Target, a Knr4/Smi1-like domain-containing protein from Bacillota: MLNVDDIRERYNQLYPEDGVMENTLERIEDILQLKLPTDFRNIAKFYSGGLLGGISCFAFTHEHITPNIVDETLRLRTSINLPSNFVVLAEPPNSLIIMDTQNPPSIIWCDATDTKRISTMTFISPPTLWETFFDFFTKLVEDEEEEQLEE

Starting design, a 91-residue minibinder: SLYEEGKAIIASLGLTVDELKELMKIIRKMFKFAKKKIEKAEDDGDDDELEKYFSLFNFLKVTLQIVHDVKFELEWGGKSARQMLLERQAQ

This is the structural model for those sequences.
């Protein structure tokens, strides 16, 4: 089983490390009024969003960079009544990737037509799920490695 | 924002998915160049070179994201998350 140090080395073979400071993570938690999972915090030390494995994650910050996870999470709390324990990670075409910071499975990739159903988990289109942010990130690294080999 | 302005410009060019894939390959080659320069600057203790090539890296990161997002919209913009998932499983 991979650990964070192993996946960090694999990531750095693909891209320079570009993480965020601990106080940035604390400000995200304060603004969103939630606790970020430990594995997310560990990966945020070297990856702060951007394109990976075909997924364009929002920046892990509140300031200077848009789109970012804070602004997009606050927007969806208002527009679709997104529950307060979720963080919005990405908005691929016609879909949404969110992180449940309290309950596994932590990562949910659902259809855009199901976004109002998130609070009850009554999806019409079955979502793709990962148990942890670490599992999701590992998949993105694997997909990026495969994509770069095909180039 | 720079992201939104750049995305609008790239989308206006009318490039095909294949052309956008080729552009992404070029940008990834530039990433590898920037990464080498950053590593050398770190080894040399050259702060001016480090700042220069991290600035290039940040520009390339945003550019790659823009190009990818335009390409992804062309590939999947008319499809649901369920359709995308089903097509991935068929592969």
């Amino acid at each position: 089983m991979l650990n964070v140090d192993d996946i960090r080395e694999r990531y750095n073979q693909l891209y320079p490390e570009d993480g965020v400071m601990e106080n940035t993570l604390e400000r995200i938690e304060d603004i969103l009024q939630l606790k970020l999972p430990t594995d997310f915090r560990n990966i945020a030390k070297f990856y702060s969003g951007g394109l990976l494995g075909g997924i364009s994650c929002f920046a892990f910050t509140h300031e200077h960079i848009t789109p970012n996870i804070v602004d997009e999470t606050l927007r969806l709390r208002t527009s679709i009544n997104l529950p307060s324990n979720f963080v919005v990670l990405a908005e691929p075409p016609n879909s949404l990737i969110i992180m449940d910071t309290q309950n596994p499975p932590s990562i949910i990739w659902c259809d855009a037509t199901d976004t109002k159903r998130i609070s009850t988990m009554t999806f019409i289109s079955p979502p793709t799920l990962w148990e942890t942010f670490f599992d999701f990130f590992t998949k993105l690294v694997e997909d990026e490695e495969e994509e770069q080999l095909e180039e | 924002s720079l992201y939104e302005e750049g995305k609008a410009i790239i989308a206006s060019l009318g490039l095909t998915v294949d052309e956008l894939k080729e552009l992404m390959k070029i940008i990834r080659k530039m990433f590898k160049f920037a990464k080498k320069k950053i590593e050398k600057a770190e080894d040399d203790g050259d702060d001016d070179e480090l700042e220069k090539y991290f600035s290039l890296f940040n520009f390339l990161k945003v550019t790659l994201q823009i190009v990818h997002d335009v390409k992804f919209e062309l590939e999947w913009g008319g499809k649901s998350a369920r359709q995308m998932l089903l097509e991935r499983q068929a592969q």

The binder's second and third helices cover target loops around Tyr15, Leu51 and Pro93 and reach an acidic stretch bearing Glu144, Glu147 and Glu151. Its fourth helix begins near a target strand carrying Asp111. All structures and outcomes here are computed, and none has been measured.

## Variant 1

Q: Binder Phe31 rests on target Tyr15, and binder Phe57 on target Pro16 and Asp18. What do F31I and F57L do together?

A: They are predicted to be tolerated, without gain, so the start remains the reference, the best design so far. Ile31 keeps its contact, Leu57 reaches only Pro16, and binder Lys61 loses a hydrogen bond to target Gly49. Neither ring seems essential.

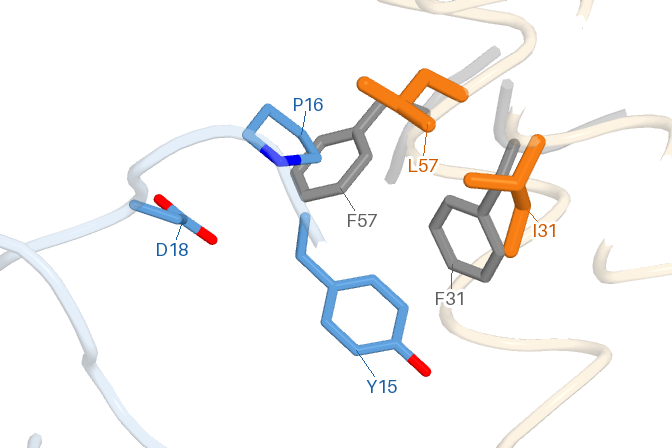
F31I and F57L near target Tyr15, Pro16 and Asp18, with old side chains gray, new ones orange and target residues blue. Only one of the repeated predictions is pictured each time, with dashes for its possible hydrogen bonds; some don't hold up in repeat predictions, and the text doesn't count them.

## Variant 2

Q: Binder Val62, in helix 3, has no lasting target contact, and Leu85, in helix 4, grazes target Thr128. How do V62R and L85Y fare?

A: The variant is predicted to bind better and becomes the reference. Arg62 hydrogen-bonds to the backbone of target Thr66, while Tyr85 lies against target Trp109 and Trp130. Both larger side chains plausibly bridge gaps, though this pairing cannot divide the credit.

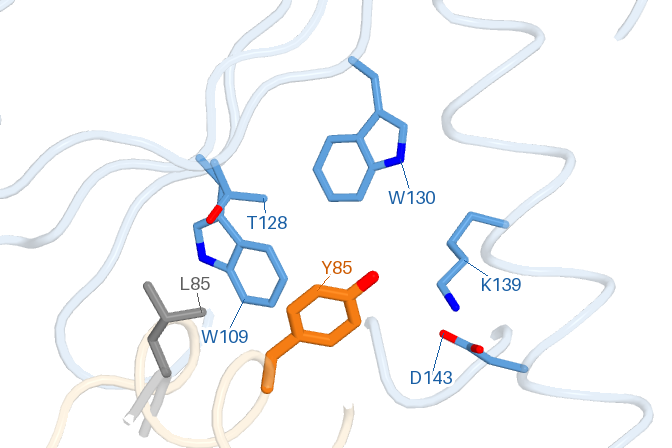
L85Y near target Trp109, Thr128 and Trp130, with the old binder overlaid on the new pose.

## Variant 3

Q: Binder Phe54 only brushes target Pro16, Glu17 and Asp18. What follows from F54K?

A: Predicted affinity is about unchanged, and the reference stays. Despite the nearby acids, Lys54 finds no stable partner.

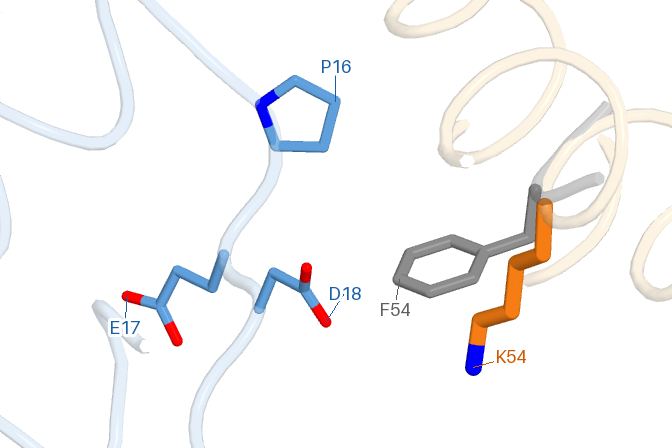
F54K beside target Pro16, Glu17 and Asp18.

## Variant 4

Q: Binder Arg62 hydrogen-bonds to the backbone of target Thr66. What does R62K do?

A: Predicted affinity decreases, so arginine stays. Lys62 keeps the charge but loses the bond, suggesting that arginine's reach and multiple hydrogen-bond donors matter.

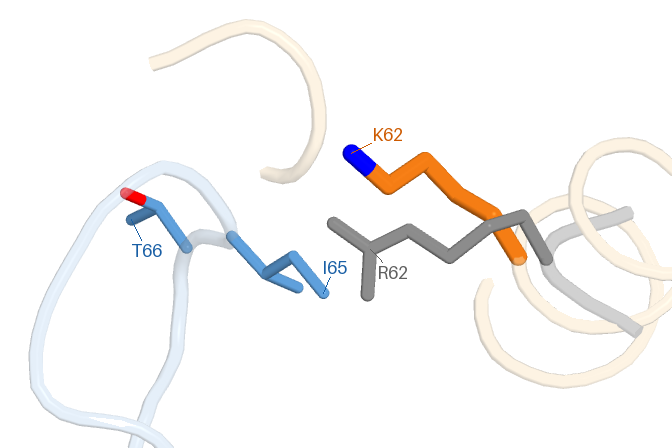
R62K beside target Ile65 and Thr66.

## Variant 5

Q: Binder Lys35, in helix 2, bonds to the backbone of target Asn12 and touches Gln13, Tyr15 and Pro16. Binder Arg62 holds target Thr66. How do K35N and R62S fare?

A: The pair is disfavored by the calculation and dropped. Asn35 retains only Pro16, and Ser62 has no lasting contact. Both may be too short, although losing Arg62 could suffice to explain the result.

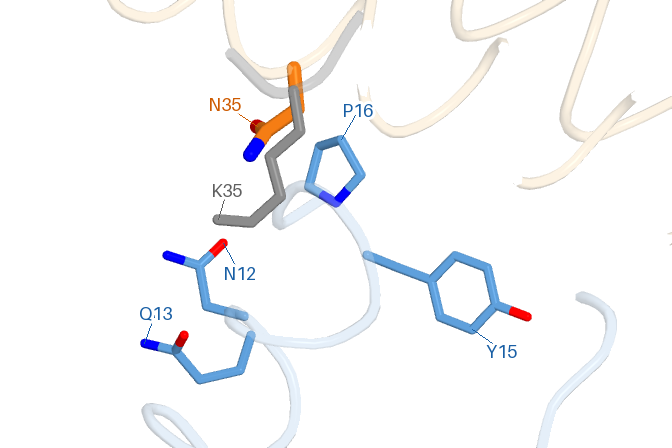
K35N near target Asn12, Gln13, Tyr15 and Pro16.

## Variant 6

Q: Binder Ser1, at the chain's tip, grazes target Thr66, the partner of binder Arg62. What comes of S1N with R62D?

A: The predicted effect is negative, and neither is kept. Neither new residue engages the target, and binder Tyr3, Lys61 and Gln65 also lose contacts. Removing Arg62 is again the likely cost.

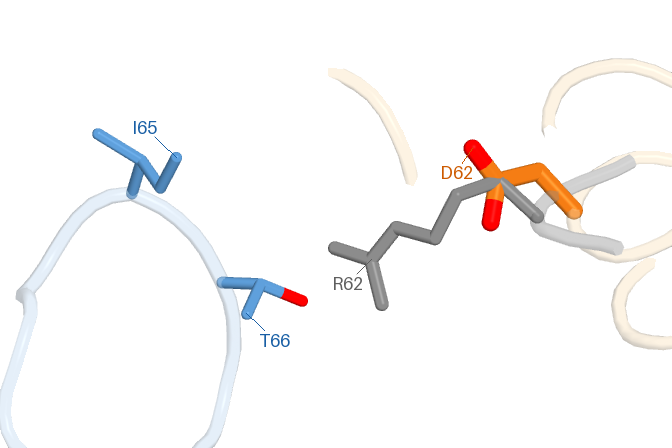
R62D beside target Ile65 and Thr66.

## Variant 7

Q: Binder Gln89, in helix 4, hydrogen-bonds to target Lys139. What is the effect of Q89D?

A: It is predicted to be tolerated, leaving the reference unchanged. Asp89 forms a salt bridge with Lys139 but approaches target Asp143, so attraction and repulsion may cancel.

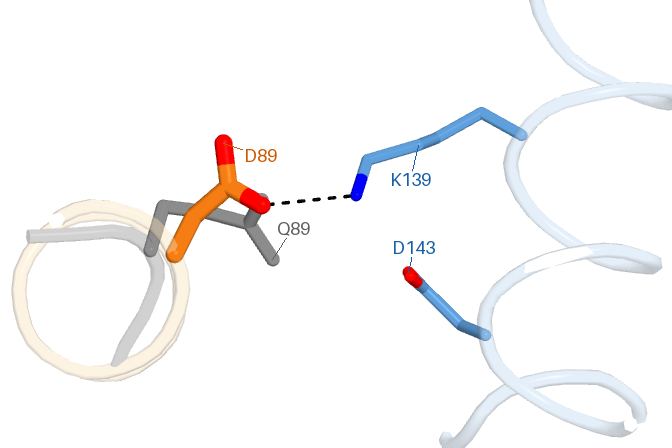
Q89D near target Lys139 and Asp143.

## Variant 8

Q: Binder Lys35 runs along target Gln13, Tyr15 and Pro16 and bonds to Asn12. How does K35R compare?

A: The predicted effect is neutral, and lysine stays. Arg35 bonds to the backbones of target Asn12 and Tyr15 but lies against only Pro16, apparently trading packing for a hydrogen bond.

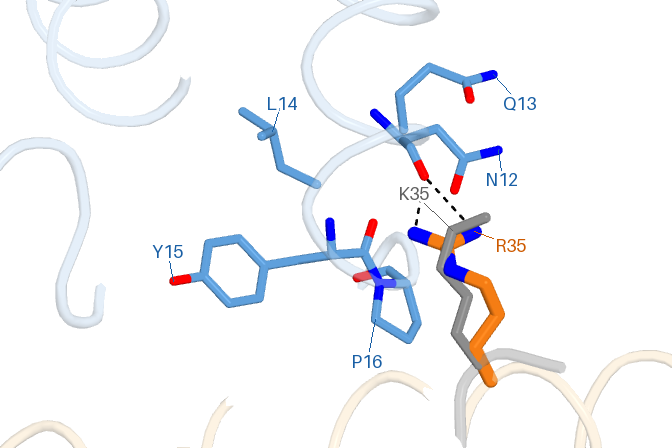
K35R along target Asn12 through Pro16.

## Variant 9

Q: Binder Lys35 offers that stretch both a carbon chain and a charged tip. What happens with K35M?

A: Predicted affinity holds about level, and the reference stands. Met35 gives up the hydrogen bond but lies on target Leu14, Tyr15 and Pro16. Length seems more important here than charge.

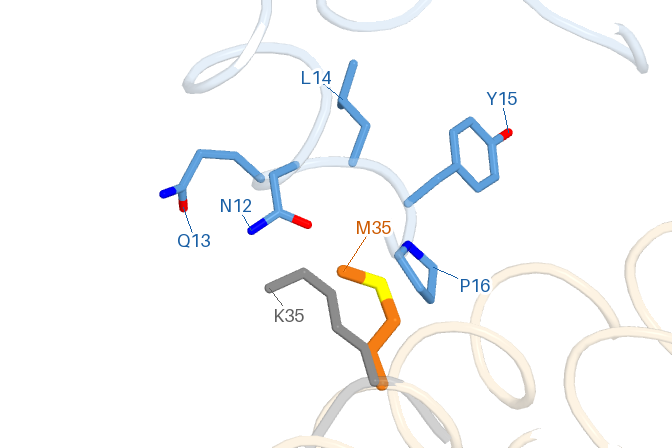
K35M along target Asn12 through Pro16.

## Variant 10

Q: Binder Ala81, at the start of helix 4, sits against target Pro92 and Pro93, with a backbone hydrogen bond to the latter. How does A81S fare?

A: The variant is predicted to bind worse and is set aside. Ser81 keeps these contacts and adds a bond to the Pro93 backbone, so the contacts do not explain the loss. Taking a hydroxyl out of water may cost more than that bond repays.

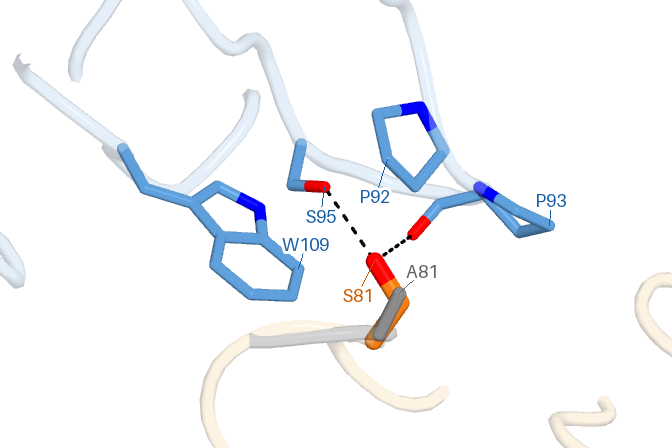
A81S near target Pro92, Pro93, Ser95 and Trp109.

## Variant 11

Q: With binder Ala81 against the same two target prolines, what does A81E do?

A: It is predicted to be damaging, so alanine remains. Glu81 additionally reaches target Trp109, but binder Tyr3, Lys61 and Arg62 lose contacts. Together with the serine result, this suggests a site suited to a small, nonpolar side chain.

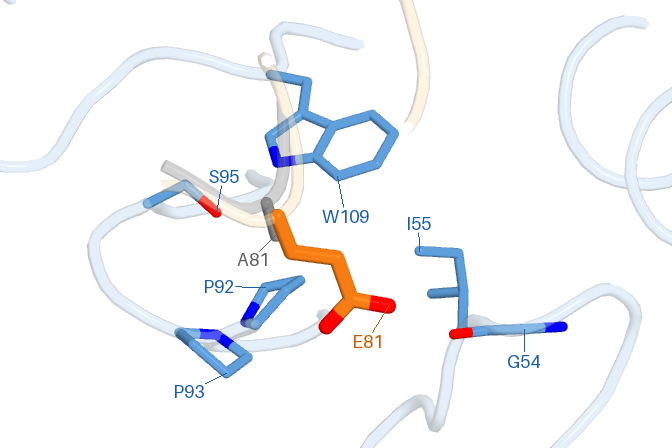
A81E near target Pro92, Pro93 and Trp109.

## Variant 12

Q: Binder Arg28 forms salt bridges with target Glu144, Glu147 and Glu151, while binder His68 rests on target Leu51 and Gly54. What results from R28H with H68R?

A: Predicted affinity decreases sharply, and both are discarded. His28 merely grazes Glu147. Arg68 keeps the packing and pairs with Glu147, but binder Lys61 loses its salt bridge to target Asp18. Dismantling the Arg28 network is a likely cause, though neither substitution is isolated.

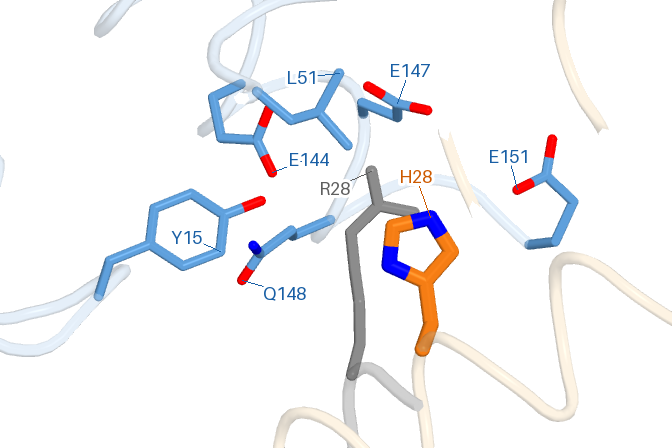
R28H near target Glu144, Glu147, Gln148 and Glu151.

## Variant 13

Q: Binder Lys32 brushes target Gln148. Binder Arg82 lies on target Trp109 and Cys110, pairs with Asp111, and hydrogen-bonds to Pro126 and Thr128. How do K32M and R82T fare?

A: The calculation disfavors them, and the reference stays. Neither new side chain holds the target, and binder Lys35 and Ile38 lose contacts too. Arg82 had much more to lose, making its removal the likelier cause.

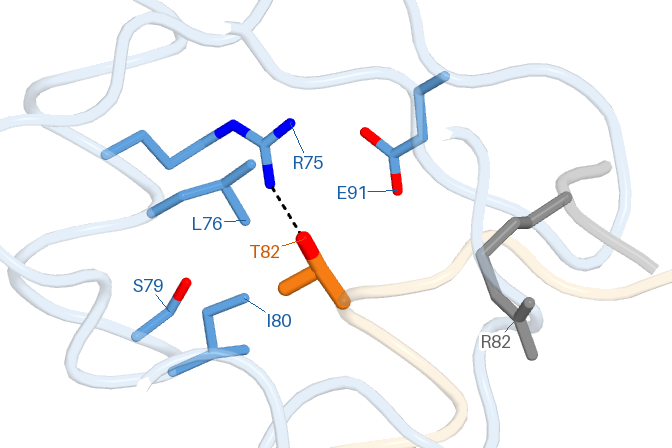
R82T with target Arg75, Leu76, Ser79, Ile80 and Glu91, the old binder overlaid on the new pose.

## Variant 14

Q: Binder His68, in helix 3, touches target Leu51 and Gly54 and bonds to the Gly54 backbone. What does H68N do?

A: The predicted effect is negative, so histidine stays. Asn68 preserves the bond and the Leu51 contact but no longer lies against Gly54. The ring probably fills this spot better.

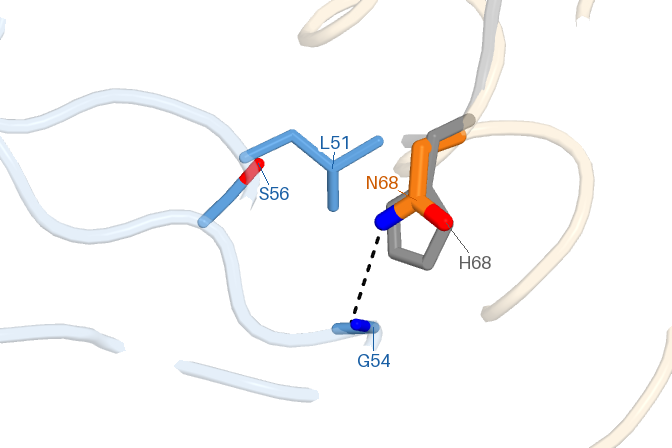
H68N near target Leu51, Gly54 and Ser56.

## Variant 15

Q: Binder Tyr85 lies against target Trp109 and Trp130. What follows from Y85R?

A: Predicted affinity increases, giving a new reference. Arg85 contacts target Trp109 and Pro127, forms a salt bridge with Asp111, and hydrogen-bonds to Thr128 and the Pro126 backbone. This polar network appears to outweigh losing the Trp130 contact and binder Gln89's bond to target Lys139.

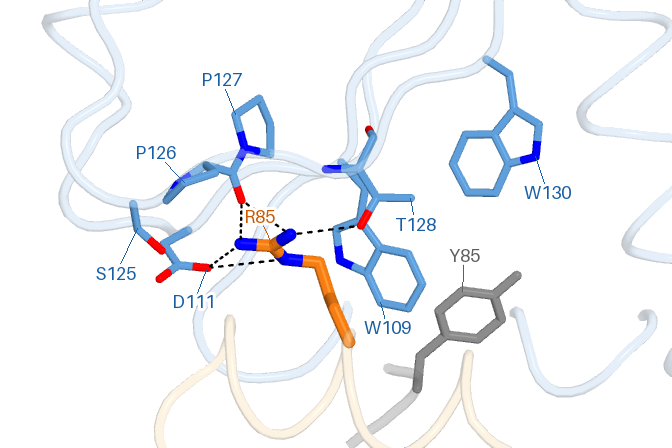
Y85R near target Trp109, Asp111, Pro126, Thr128 and Trp130.

## Variant 16

Q: In helix 3, binder Phe54 skims target Pro16 and Glu17, and binder Glu73 skims target Pro93. How do F54L and E73V fare?

A: The variant is predicted to bind worse and is not kept. Leu54 has no lasting contact, and Val73 still only skims Pro93. These small contact changes leave the result unexplained.

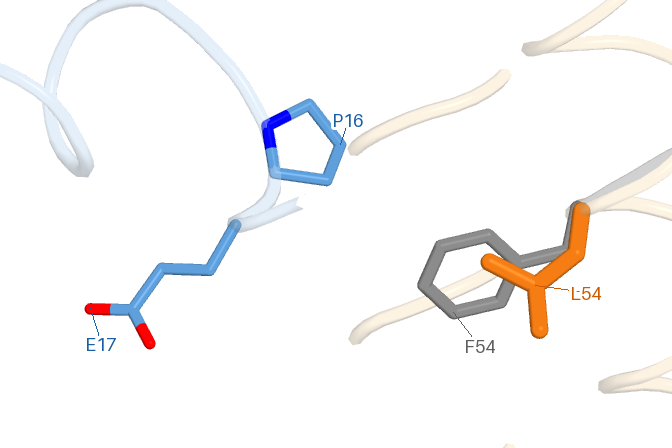
F54L beside target Pro16 and Glu17.

## Variant 17

Q: Binder Phe31, in helix 2, rests on target Tyr15. What does F31I do alone?

A: It is predicted to be advantageous and joins the reference. Ile31 touches the same tyrosine, so the contacts offer no explanation. In variant 1, F57L may have masked a benefit, or the substitutions adopted since may matter.

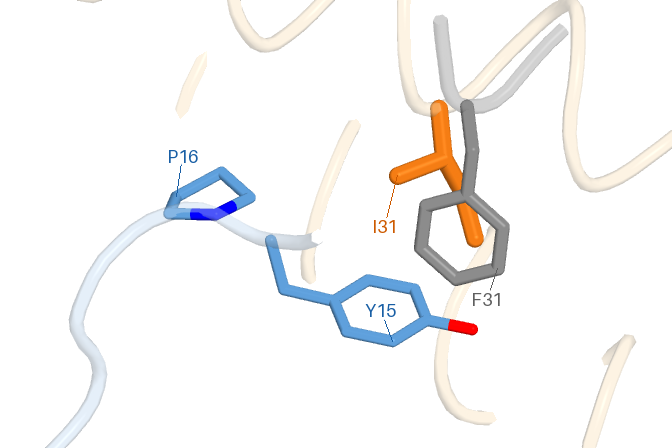
F31I beside target Tyr15 and Pro16.

## Variant 18

Q: Binder Trp76 ends helix 3 against target Pro93, and binder Arg85 engages target Trp109, Asp111 and Pro126 through Thr128. What comes of W76A with R85Y?

A: The pair is favored by the calculation and carried forward. Ala76 still touches Pro93, and Tyr85 lies on target Trp109, Trp130 and Lys139. In the binder's adjoining loop, Gly78 replaces Gly77 in bonding to target Asn94, and Ser80 gains a bond to target Asp111. Since tyrosine trailed arginine earlier, removing the bulky tryptophan may help by letting this loop resettle, but W76A is not tested alone.

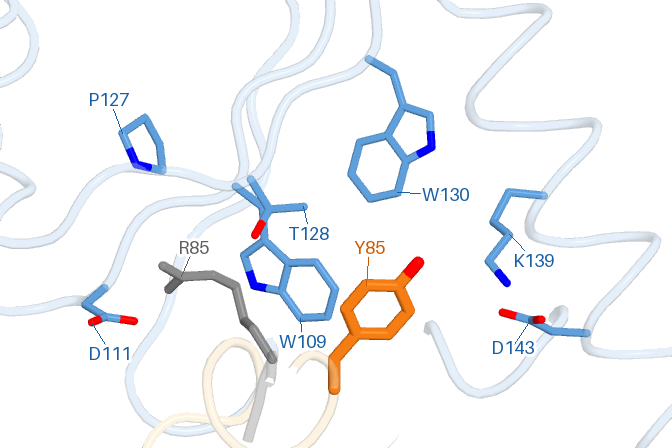
R85Y near target Trp109, Asp111, Trp130 and Lys139.

## What this target wants

Variant 18 is the best overall and is predicted to bind far better than the start. It carries F31I, V62R, W76A and L85Y: SLYEEGKAIIASLGLTVDELKELMKIIRKMIKFAKKKIEKAEDDGDDDELEKYFSLFNFLKRTLQIVHDVKFELEAGGKSARQMYLERQAQ

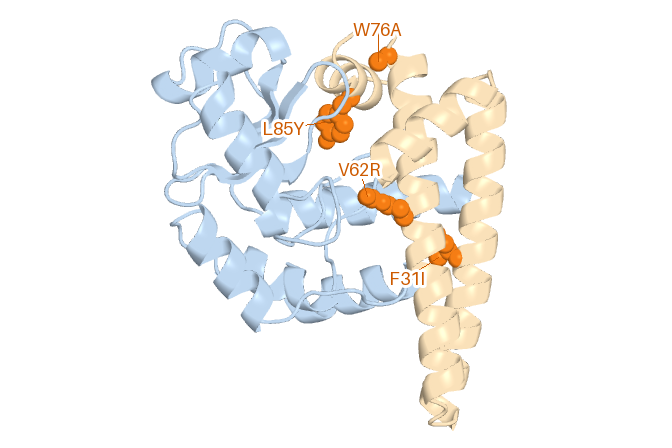
The final complex, with the target pale blue, the binder pale orange and side chains that differ from the start as orange spheres.

The predictions favor arginine at binder position 62 to reach the target backbone, histidine at 68 against target Leu51 and Gly54, and alanine at 81 against the target's prolines. Paired substitutions also point to keeping binder Arg28 at the target's glutamate cluster and binder Arg82 at target Asp111.

Binder position 31 favors isoleucine over phenylalanine, while 35 accepts long side chains, charged or not. Position 85 can use arginine for polar contacts or, alongside Ala76, tyrosine against the target's tryptophans.

The calculations argue against shortening the arginines at 28, 62 and 82, or placing polar side chains at 81. An added charge or hydrogen bond need not raise predicted affinity, especially beside a like charge or in a snug nonpolar site.